# Side-chain replacements in a minibinder against a Knr4/Smi1-like domain

The starting design was a helical minibinder of 75 residues, modelled against a Knr4/Smi1-like domain-containing protein. Its third helix lay across a surface formed mostly by target loops, with the first and fourth helices adding further contacts. All structures and binding effects described here came from computational prediction, not laboratory measurement.

Target sequence: MEPAPLGESWQRVERWLEERGSARELAPAATPADIARAEEQLGTRLHPDHALLLLGHNGSGSFCLPPCYRILSTEEVVTDWRSKTKVWGDGSPPAYAPEWIPFASDGTGGVLHLDVSRPHERIHEHDKLGASHLSSHPMWASLPALLHCTADALETGRYLDGYRRPGDDSSFLLWEY

Starting binder sequence: SKTKDERLIEEILNDPIKYGKKIKNSKELSKEFKIDLLTIAIRALQLYEPRKGGKNPKIEEAIKKLDNILTEVMR

This is the structural model for those sequences.
Amino acid sequence: MEPAPLGESWQRVERWLEERGSARELAPAATPADIARAEEQLGTRLHPDHALLLLGHNGSGSFCLPPCYRILSTEEVVTDWRSKTKVWGDGSPPAYAPEWIPFASDGTGGVLHLDVSRPHERIHEHDKLGASHLSSHPMWASLPALLHCTADALETGRYLDGYRRPGDDSSFLLWEY
Amino acid sequence: SKTKDERLIEEILNDPIKYGKKIKNSKELSKEFKIDLLTIAIRALQLYEPRKGGKNPKIEEAIKKLDNILTEVMR
């Protein structure tokens, strides 16, 4: 299954949020200067899909990918990366590799990341104890897959990996199980 | 009547340890699902706190209690 391009999936998410009066949760697009600044601070280029995600919106505010992963702005990417590499970067090999660039956070110290040295590898998670709890669902294969599946679930109301879209009167936009 | 979000917050704040332990001790939920549900609960409190007027000791303590239980599940 080939996922839609990130820009198309972003438009579907935007439309769903607009219908619920929550479109302002999505930040404006990152500028190329925002991307360049983050890359300079990280010492590496972002994964191409990550850059495209941010060029759509520079963070998702309170809106989360299921179950509760908020997309980070360029500044938040750098901040979370520095925190993870500071806490987990000692050792040989380090428990958190510097090539793992976070793109979303769950608010408990867990992040979703892409390995910029292995651009075809799937999405991984590093929770506050250093483990991943992601399922084998194909949504985790890439950012385009993740956002495509998210947009589908928002539009149809069908379950995505055990979660369904936030309810009509959910002001917190919390995914439901 | 109350929204689903308001009912969730009230249930958590009434007894955060009881709420978290019910999830942790469930025999029906996978480890991964327990982690997700506890994380969602913490996120709900994090979203609620600013709408309540900023930092609130009861909410902060509930977050801490749920975070401790989450850590126990992750181990």

Binder residues D5, I9, L47, Y48 and R51 gathered around the target's F172. The third helix also met target residues P67, C68, T108, Y163 and Y177, while the fourth rested on the target loop from D127 to L129. Each round altered the parent sequence, meaning the best design up to that point, and was judged against it.

## 1. A to E at position 44

Replacing A with E at binder position 44 was expected to lower affinity sharply. A44, in the third helix, had only grazed the target's F172 and L174, and the variant could not be placed reliably. A longer, charged side chain was probably hard to accommodate beside these hydrophobic residues.

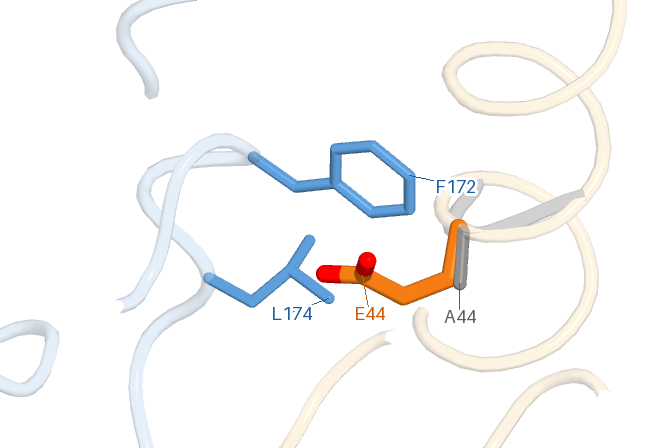
A to E at position 44, overlaid on the parent pose, with the old side chain in gray, the new one in orange and target residues F172 and L174 in blue. The close-ups each come from a single predicted structure, whose polar contacts are dashed; only those that persist from model to model count as bonds in the text.

## 2. D to P at position 5

Per the model, D to P at position 5 probably weakened binding greatly. In the first helix, D5 had hydrogen-bonded to the target's S170 and to the backbone of S171 and F172. No dependable complex emerged for the variant. Proline cannot reproduce those side-chain bonds and may also have distorted the helix.

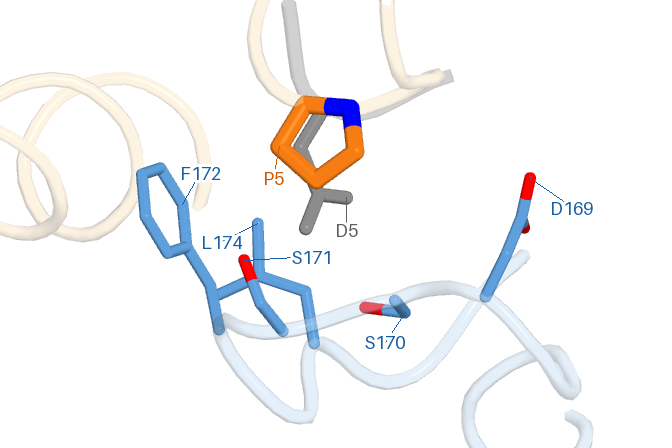
D to P at position 5, overlaid on the parent pose beside target residues S170, S171 and F172.

## 3. I to V at position 40 and L to F at position 70

According to the prediction, the variant with I to V at position 40 and L to F at position 70 bound far worse than the parent sequence. Binder I40 had rested against target P67 and C68, and binder L70 against target T108. The new binding mode was uncertain. Valine may have left a gap, or phenylalanine may have crowded its site, but the effects could not be separated.

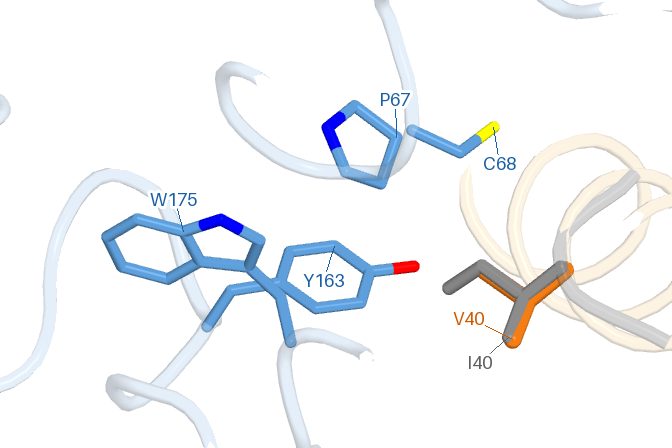
I to V at position 40, with target residues P67, C68, Y163 and W175.

## 4. K to R at position 4 and R to V at position 51

This round concerned K to R at position 4 and R to V at position 51. The pair was predicted to hurt binding severely and gave no trustworthy pose. Binder K4 had formed a salt bridge with target E176, which arginine could in principle preserve. Valine, however, could not supply the hydrogen bonds from binder R51 to target S171.

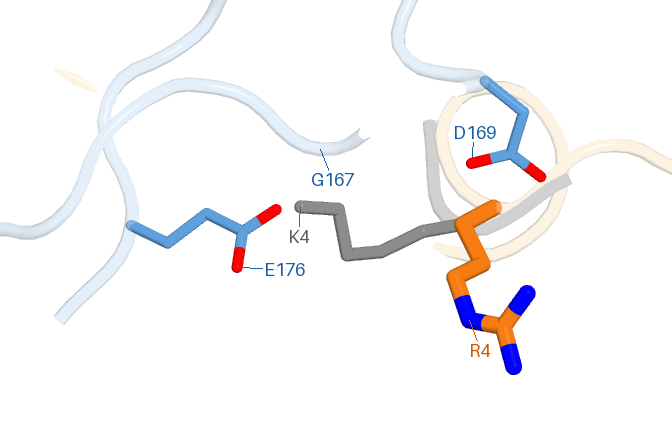
K to R at position 4, overlaid on the parent pose near target residues D169 and E176.

## 5. R to V at position 51

On its own, R to V at position 51 was expected to reduce affinity steeply, enough to account for the previous result. R51 had bonded to both the side chain and backbone of target S171 while lying against F172. A short, branched valine presumably lacked the necessary reach and polarity, and the variant found no clear placement.

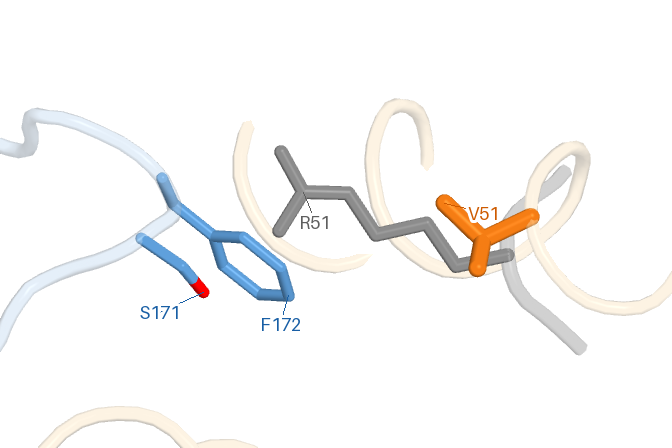
R to V at position 51, overlaid on the parent pose beside target residues S171 and F172.

## 6. T to Q at position 71

The model indicated that T to Q at position 71 probably caused a large loss of affinity. T71, in the fourth helix, had hydrogen-bonded to target K128 and touched L129. Glutamine can also form hydrogen bonds, so its length may have been the difficulty, although the complex was too uncertain to show this.

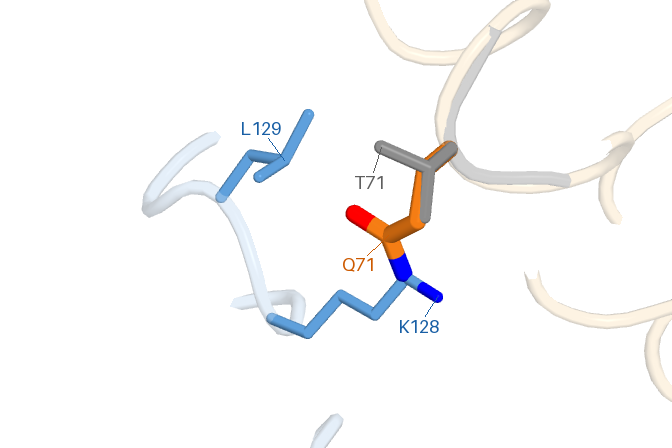
T to Q at position 71, overlaid on the parent pose beside target residues K128 and L129.

## 7. I to S at position 42

In the prediction, the variant with I to S at position 42 bound much more weakly than the parent sequence. I42 had leaned on target T108 from the third helix. With serine the pose was unresolved, perhaps because the small polar side chain removed packing that supported the interface or the binder's own fold.

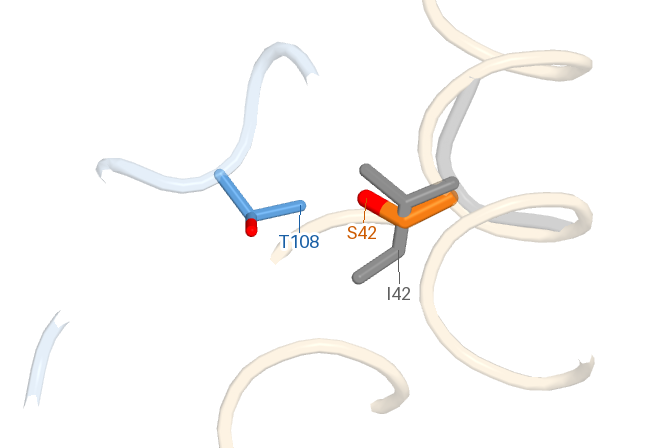
I to S at position 42, overlaid on the parent pose beside target residue T108.

## 8. R to M at position 43 and T to E at position 71

Next came R to M at position 43 with T to E at position 71. Together they were computed to impair binding greatly, leaving no credible pose. Methionine removed a positive charge near target R70, which might have seemed helpful. Glutamate, however, put a long side chain where threonine had met target K128 and L129, as in round 6. Either replacement could have been responsible.

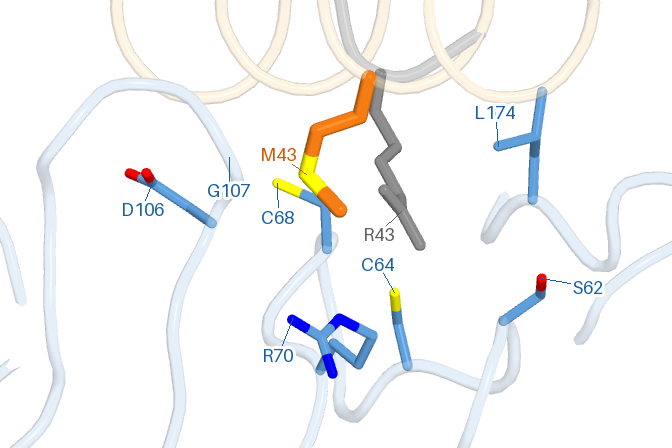
R to M at position 43, overlaid on the parent pose near target residues C64, C68, R70 and D106.

## 9. D to Y at position 67

D to Y at binder position 67 was expected to lower affinity drastically. D67 had held target K128 through a salt bridge and a backbone hydrogen bond. The variant's contacts could not be established, but a bulky, neutral tyrosine would have forfeited the charge pairing. The starting design remained the parent sequence.

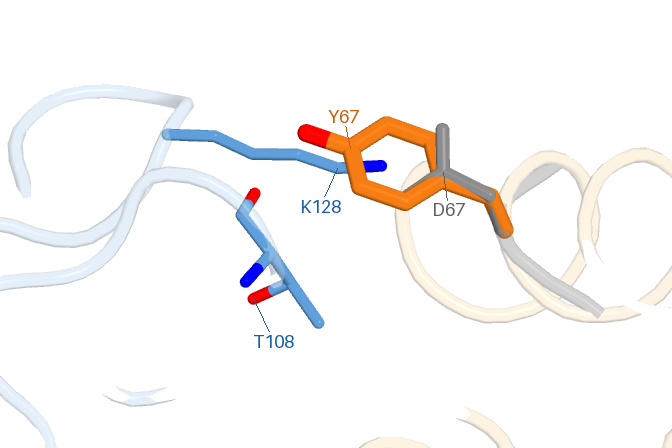
D to Y at position 67, overlaid on the parent pose near target residues T108 and K128.

## 10. K to N at position 4 and D to K at position 5

Per the model, K to N at position 4 with D to K at position 5 probably lowered affinity. Binder N4 lost the salt bridge to target E176 and merely brushed D169. Binder K5 still met target S170 and F172 but no longer bonded to the backbone of that loop, and binder R51 and F33 also lost contacts. This suggested a looser hold on the loop, attributable to neither replacement alone.

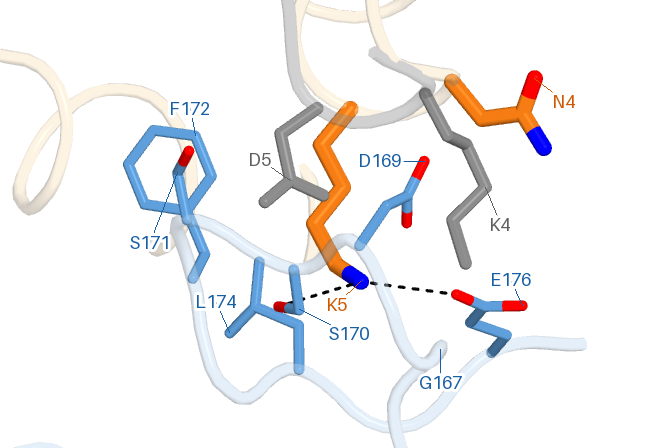
K to N at position 4 and D to K at position 5, with target residues D169, S170, F172 and E176.

## 11. F to W at position 33 and L to E at position 37

According to the prediction, the variant with F to W at position 33 and L to E at position 37 bound far better than the parent sequence. In the third helix, W33 kept phenylalanine's contacts with target Y163 and Y177 and extended to G162. Binder E37 lay against target Y177, as leucine had, and added a hydrogen bond to it. A broader ring and a polar partner plausibly suited this tyrosine-rich patch, though their separate contributions were unknown.

Elsewhere, binder T3 gained a hydrogen bond to target S171, and binder D5 and R43 gained packing, while binder I35, D36 and R51 gave up contacts. Both replacements were carried forward.

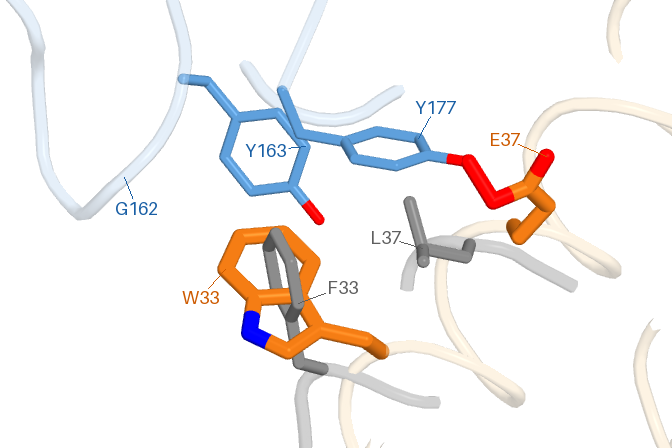
F to W at position 33 and L to E at position 37, with target residues G162, Y163 and Y177.

## 12. K to H at position 4

The replacement here was K to H at position 4, which was predicted to hurt binding relative to the new parent sequence. K4 had combined its salt bridge to target E176 with a backbone hydrogen bond to D169. H4 only skimmed D169, and the contacts recently gained by binder T3 and D5 disappeared. Shorter and mostly uncharged, histidine was probably a poor partner for the glutamate.

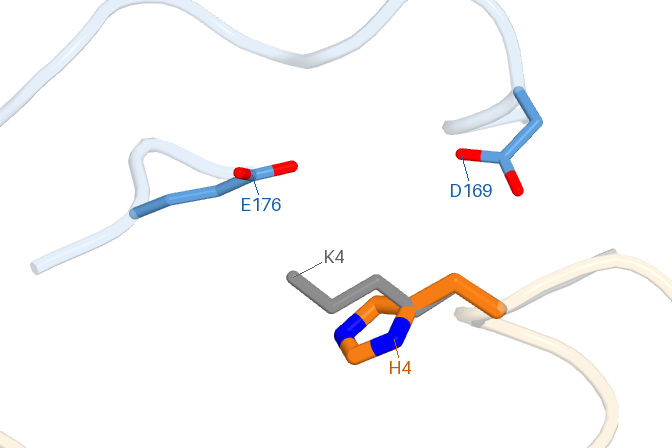
K to H at position 4, with target residues D169 and E176.

## 13. M to E at position 74

M to E at binder position 74 was expected to cut affinity heavily. From the fourth helix, M74 had lain across target D127, K128 and L129, whereas the variant had no convincing placement. Glutamate may have sacrificed nonpolar packing while bringing a negative charge close to D127.

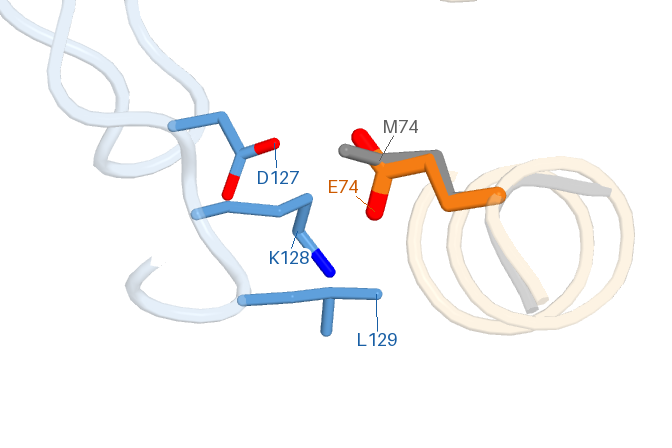
M to E at position 74, overlaid on the parent pose beside target residues D127, K128 and L129.

## 14. T to D at position 3

The model suggested that T to D at position 3 greatly diminished affinity. T3, in a binder loop, had hydrogen-bonded to target S171. Repulsion between the new aspartate and target D169 was possible, but with no reliable pose the contacts did not explain so large a loss.

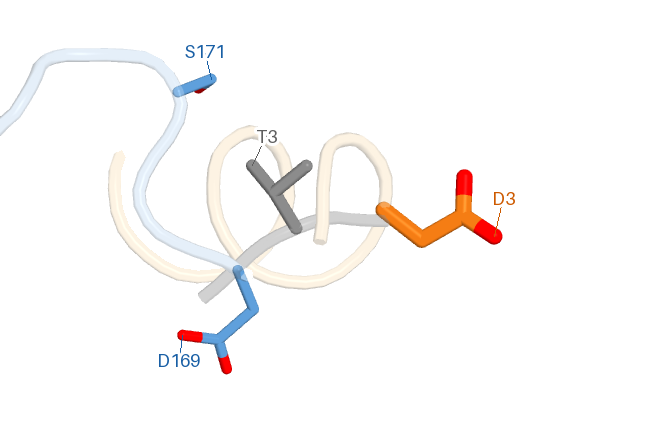
T to D at position 3, overlaid on the parent pose near target residues D169 and S171.

## 15. I to F at position 9 and M to L at position 74

As modelled, the variant with I to F at position 9 and M to L at position 74 bound far worse than the parent sequence. Binder I9 had touched target F172, and binder M74 the target loop around K128. Both positions stayed hydrophobic, yet the complex became uncertain, suggesting that shape mattered at one or both.

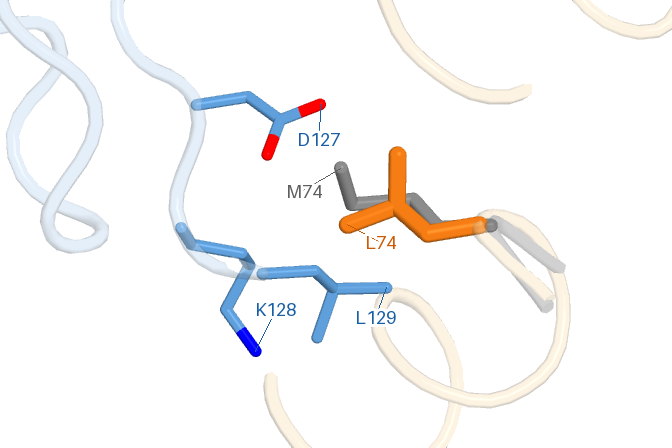
M to L at position 74, overlaid on the parent pose beside target residues D127, K128 and L129.

## 16. R to I at position 43

This round turned to R to I at position 43, which was computed to weaken binding. In the parent sequence, R43 lay against target C64 and C68 and hydrogen-bonded to the backbone of C68 and S105. Isoleucine touched only target D106, and binder T3, T39 and I40 also lost contacts. Arginine's interactions apparently outweighed any repulsion from target R70.

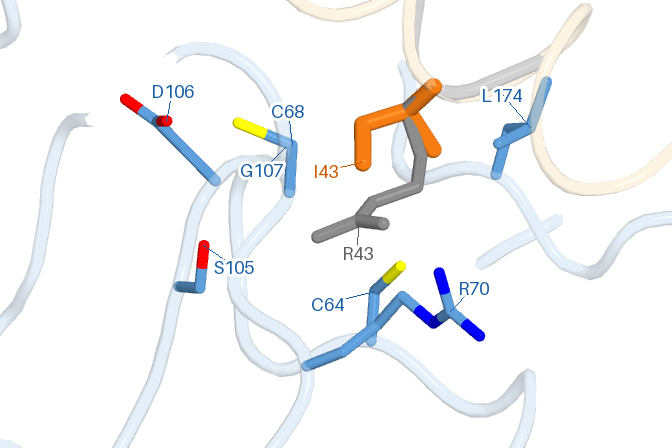
R to I at position 43, with target residues C64, C68, R70, S105 and D106.

## 17. L to F at position 47 and L to M at position 70

L to F at position 47 with L to M at position 70 was expected to lower affinity. Binder F47 added target C64 and L174 to leucine's contacts with S62 and F172, while binder M70 retained target T108 and K128. However, binder R43 lost contact with target C64, and binder I40 with target C68. The ring may have displaced its neighbours, although an effect of methionine could not be excluded.

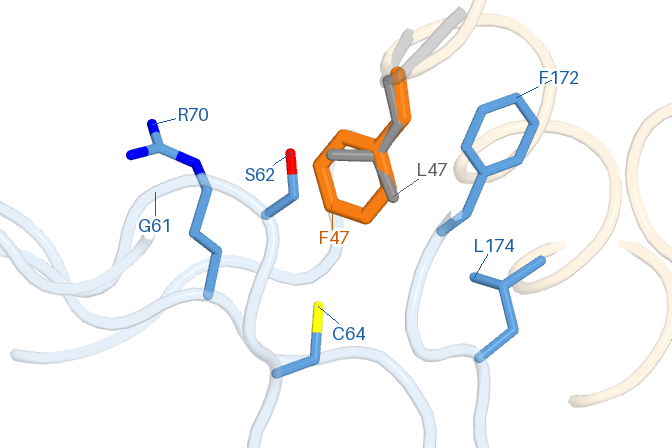
L to F at position 47, with target residues S62, C64, F172 and L174.

## 18. T to K at position 39

Per the model, T to K at position 39 probably boosted affinity. In the third helix, T39 had touched target C68, D106 and T108. Lysine gave up T108 but kept the others and formed salt bridges with target D106 and E125, so its reach and charge likely suited this acidic patch. Binder I35 and D36 regained packing, while binder I40 lost contact with target C68. The replacement was kept.

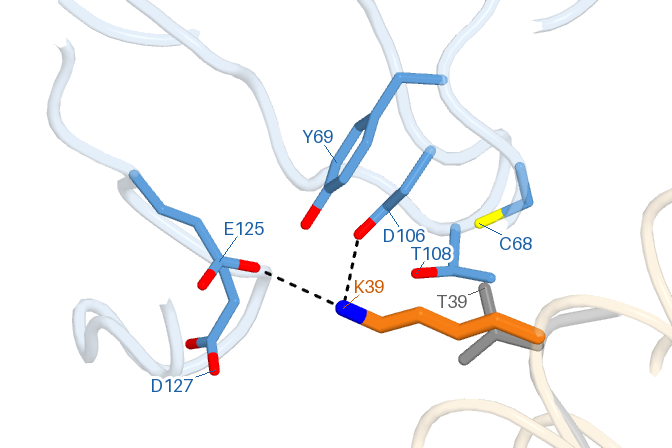
T to K at position 39, with target residues C68, D106, T108 and E125.

## The resulting design and the target's preferences

The best design was that of round 18, combining F to W at position 33, L to E at position 37 and T to K at position 39. It was predicted to bind far better than the starting design, with a confidently modelled interface.

Final binder sequence: SKTKDERLIEEILNDPIKYGKKIKNSKELSKEWKIDELKIAIRALQLYEPRKGGKNPKIEEAIKKLDNILTEVMR

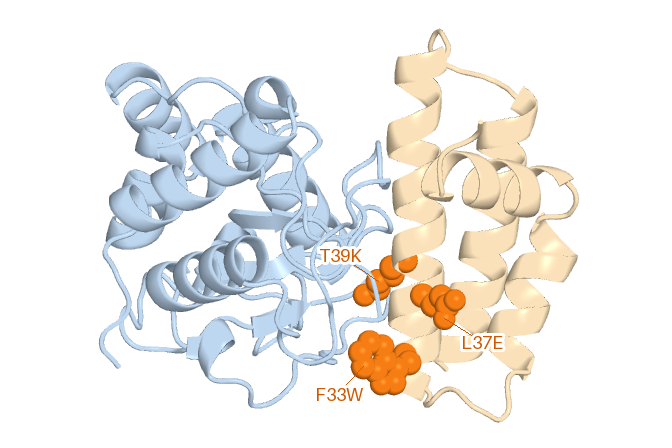
The whole final complex, with the target in pale blue, the binder in pale orange and side chains that differ from the start as orange spheres.

Along the binder's third helix, the predictions favored W33 together with E37 against the target's tyrosine patch, and a long positive side chain at position 39 facing target D106 and E125. They also favored hydrophobic bulk at binder position 42, a small residue at 44, and arginines at 43 and 51 able to bond to the target backbone. Near the binder's N-terminus, T3 and D5 supplied hydrogen bonds to the target loop around S171, and K4 supplied a positive charge for target E176. In the fourth helix, an acidic D67, a compact polar T71 and a flexible nonpolar M74 suited the target loop around K128.

The predictions disfavored removing these salt bridges and hydrogen bonds, placing proline at binder position 5, or introducing acidic residues at 3, 44 or 74. Phenylalanine at binder positions 9, 47 and 70 also accompanied predicted losses, although it was only ever tried alongside another replacement.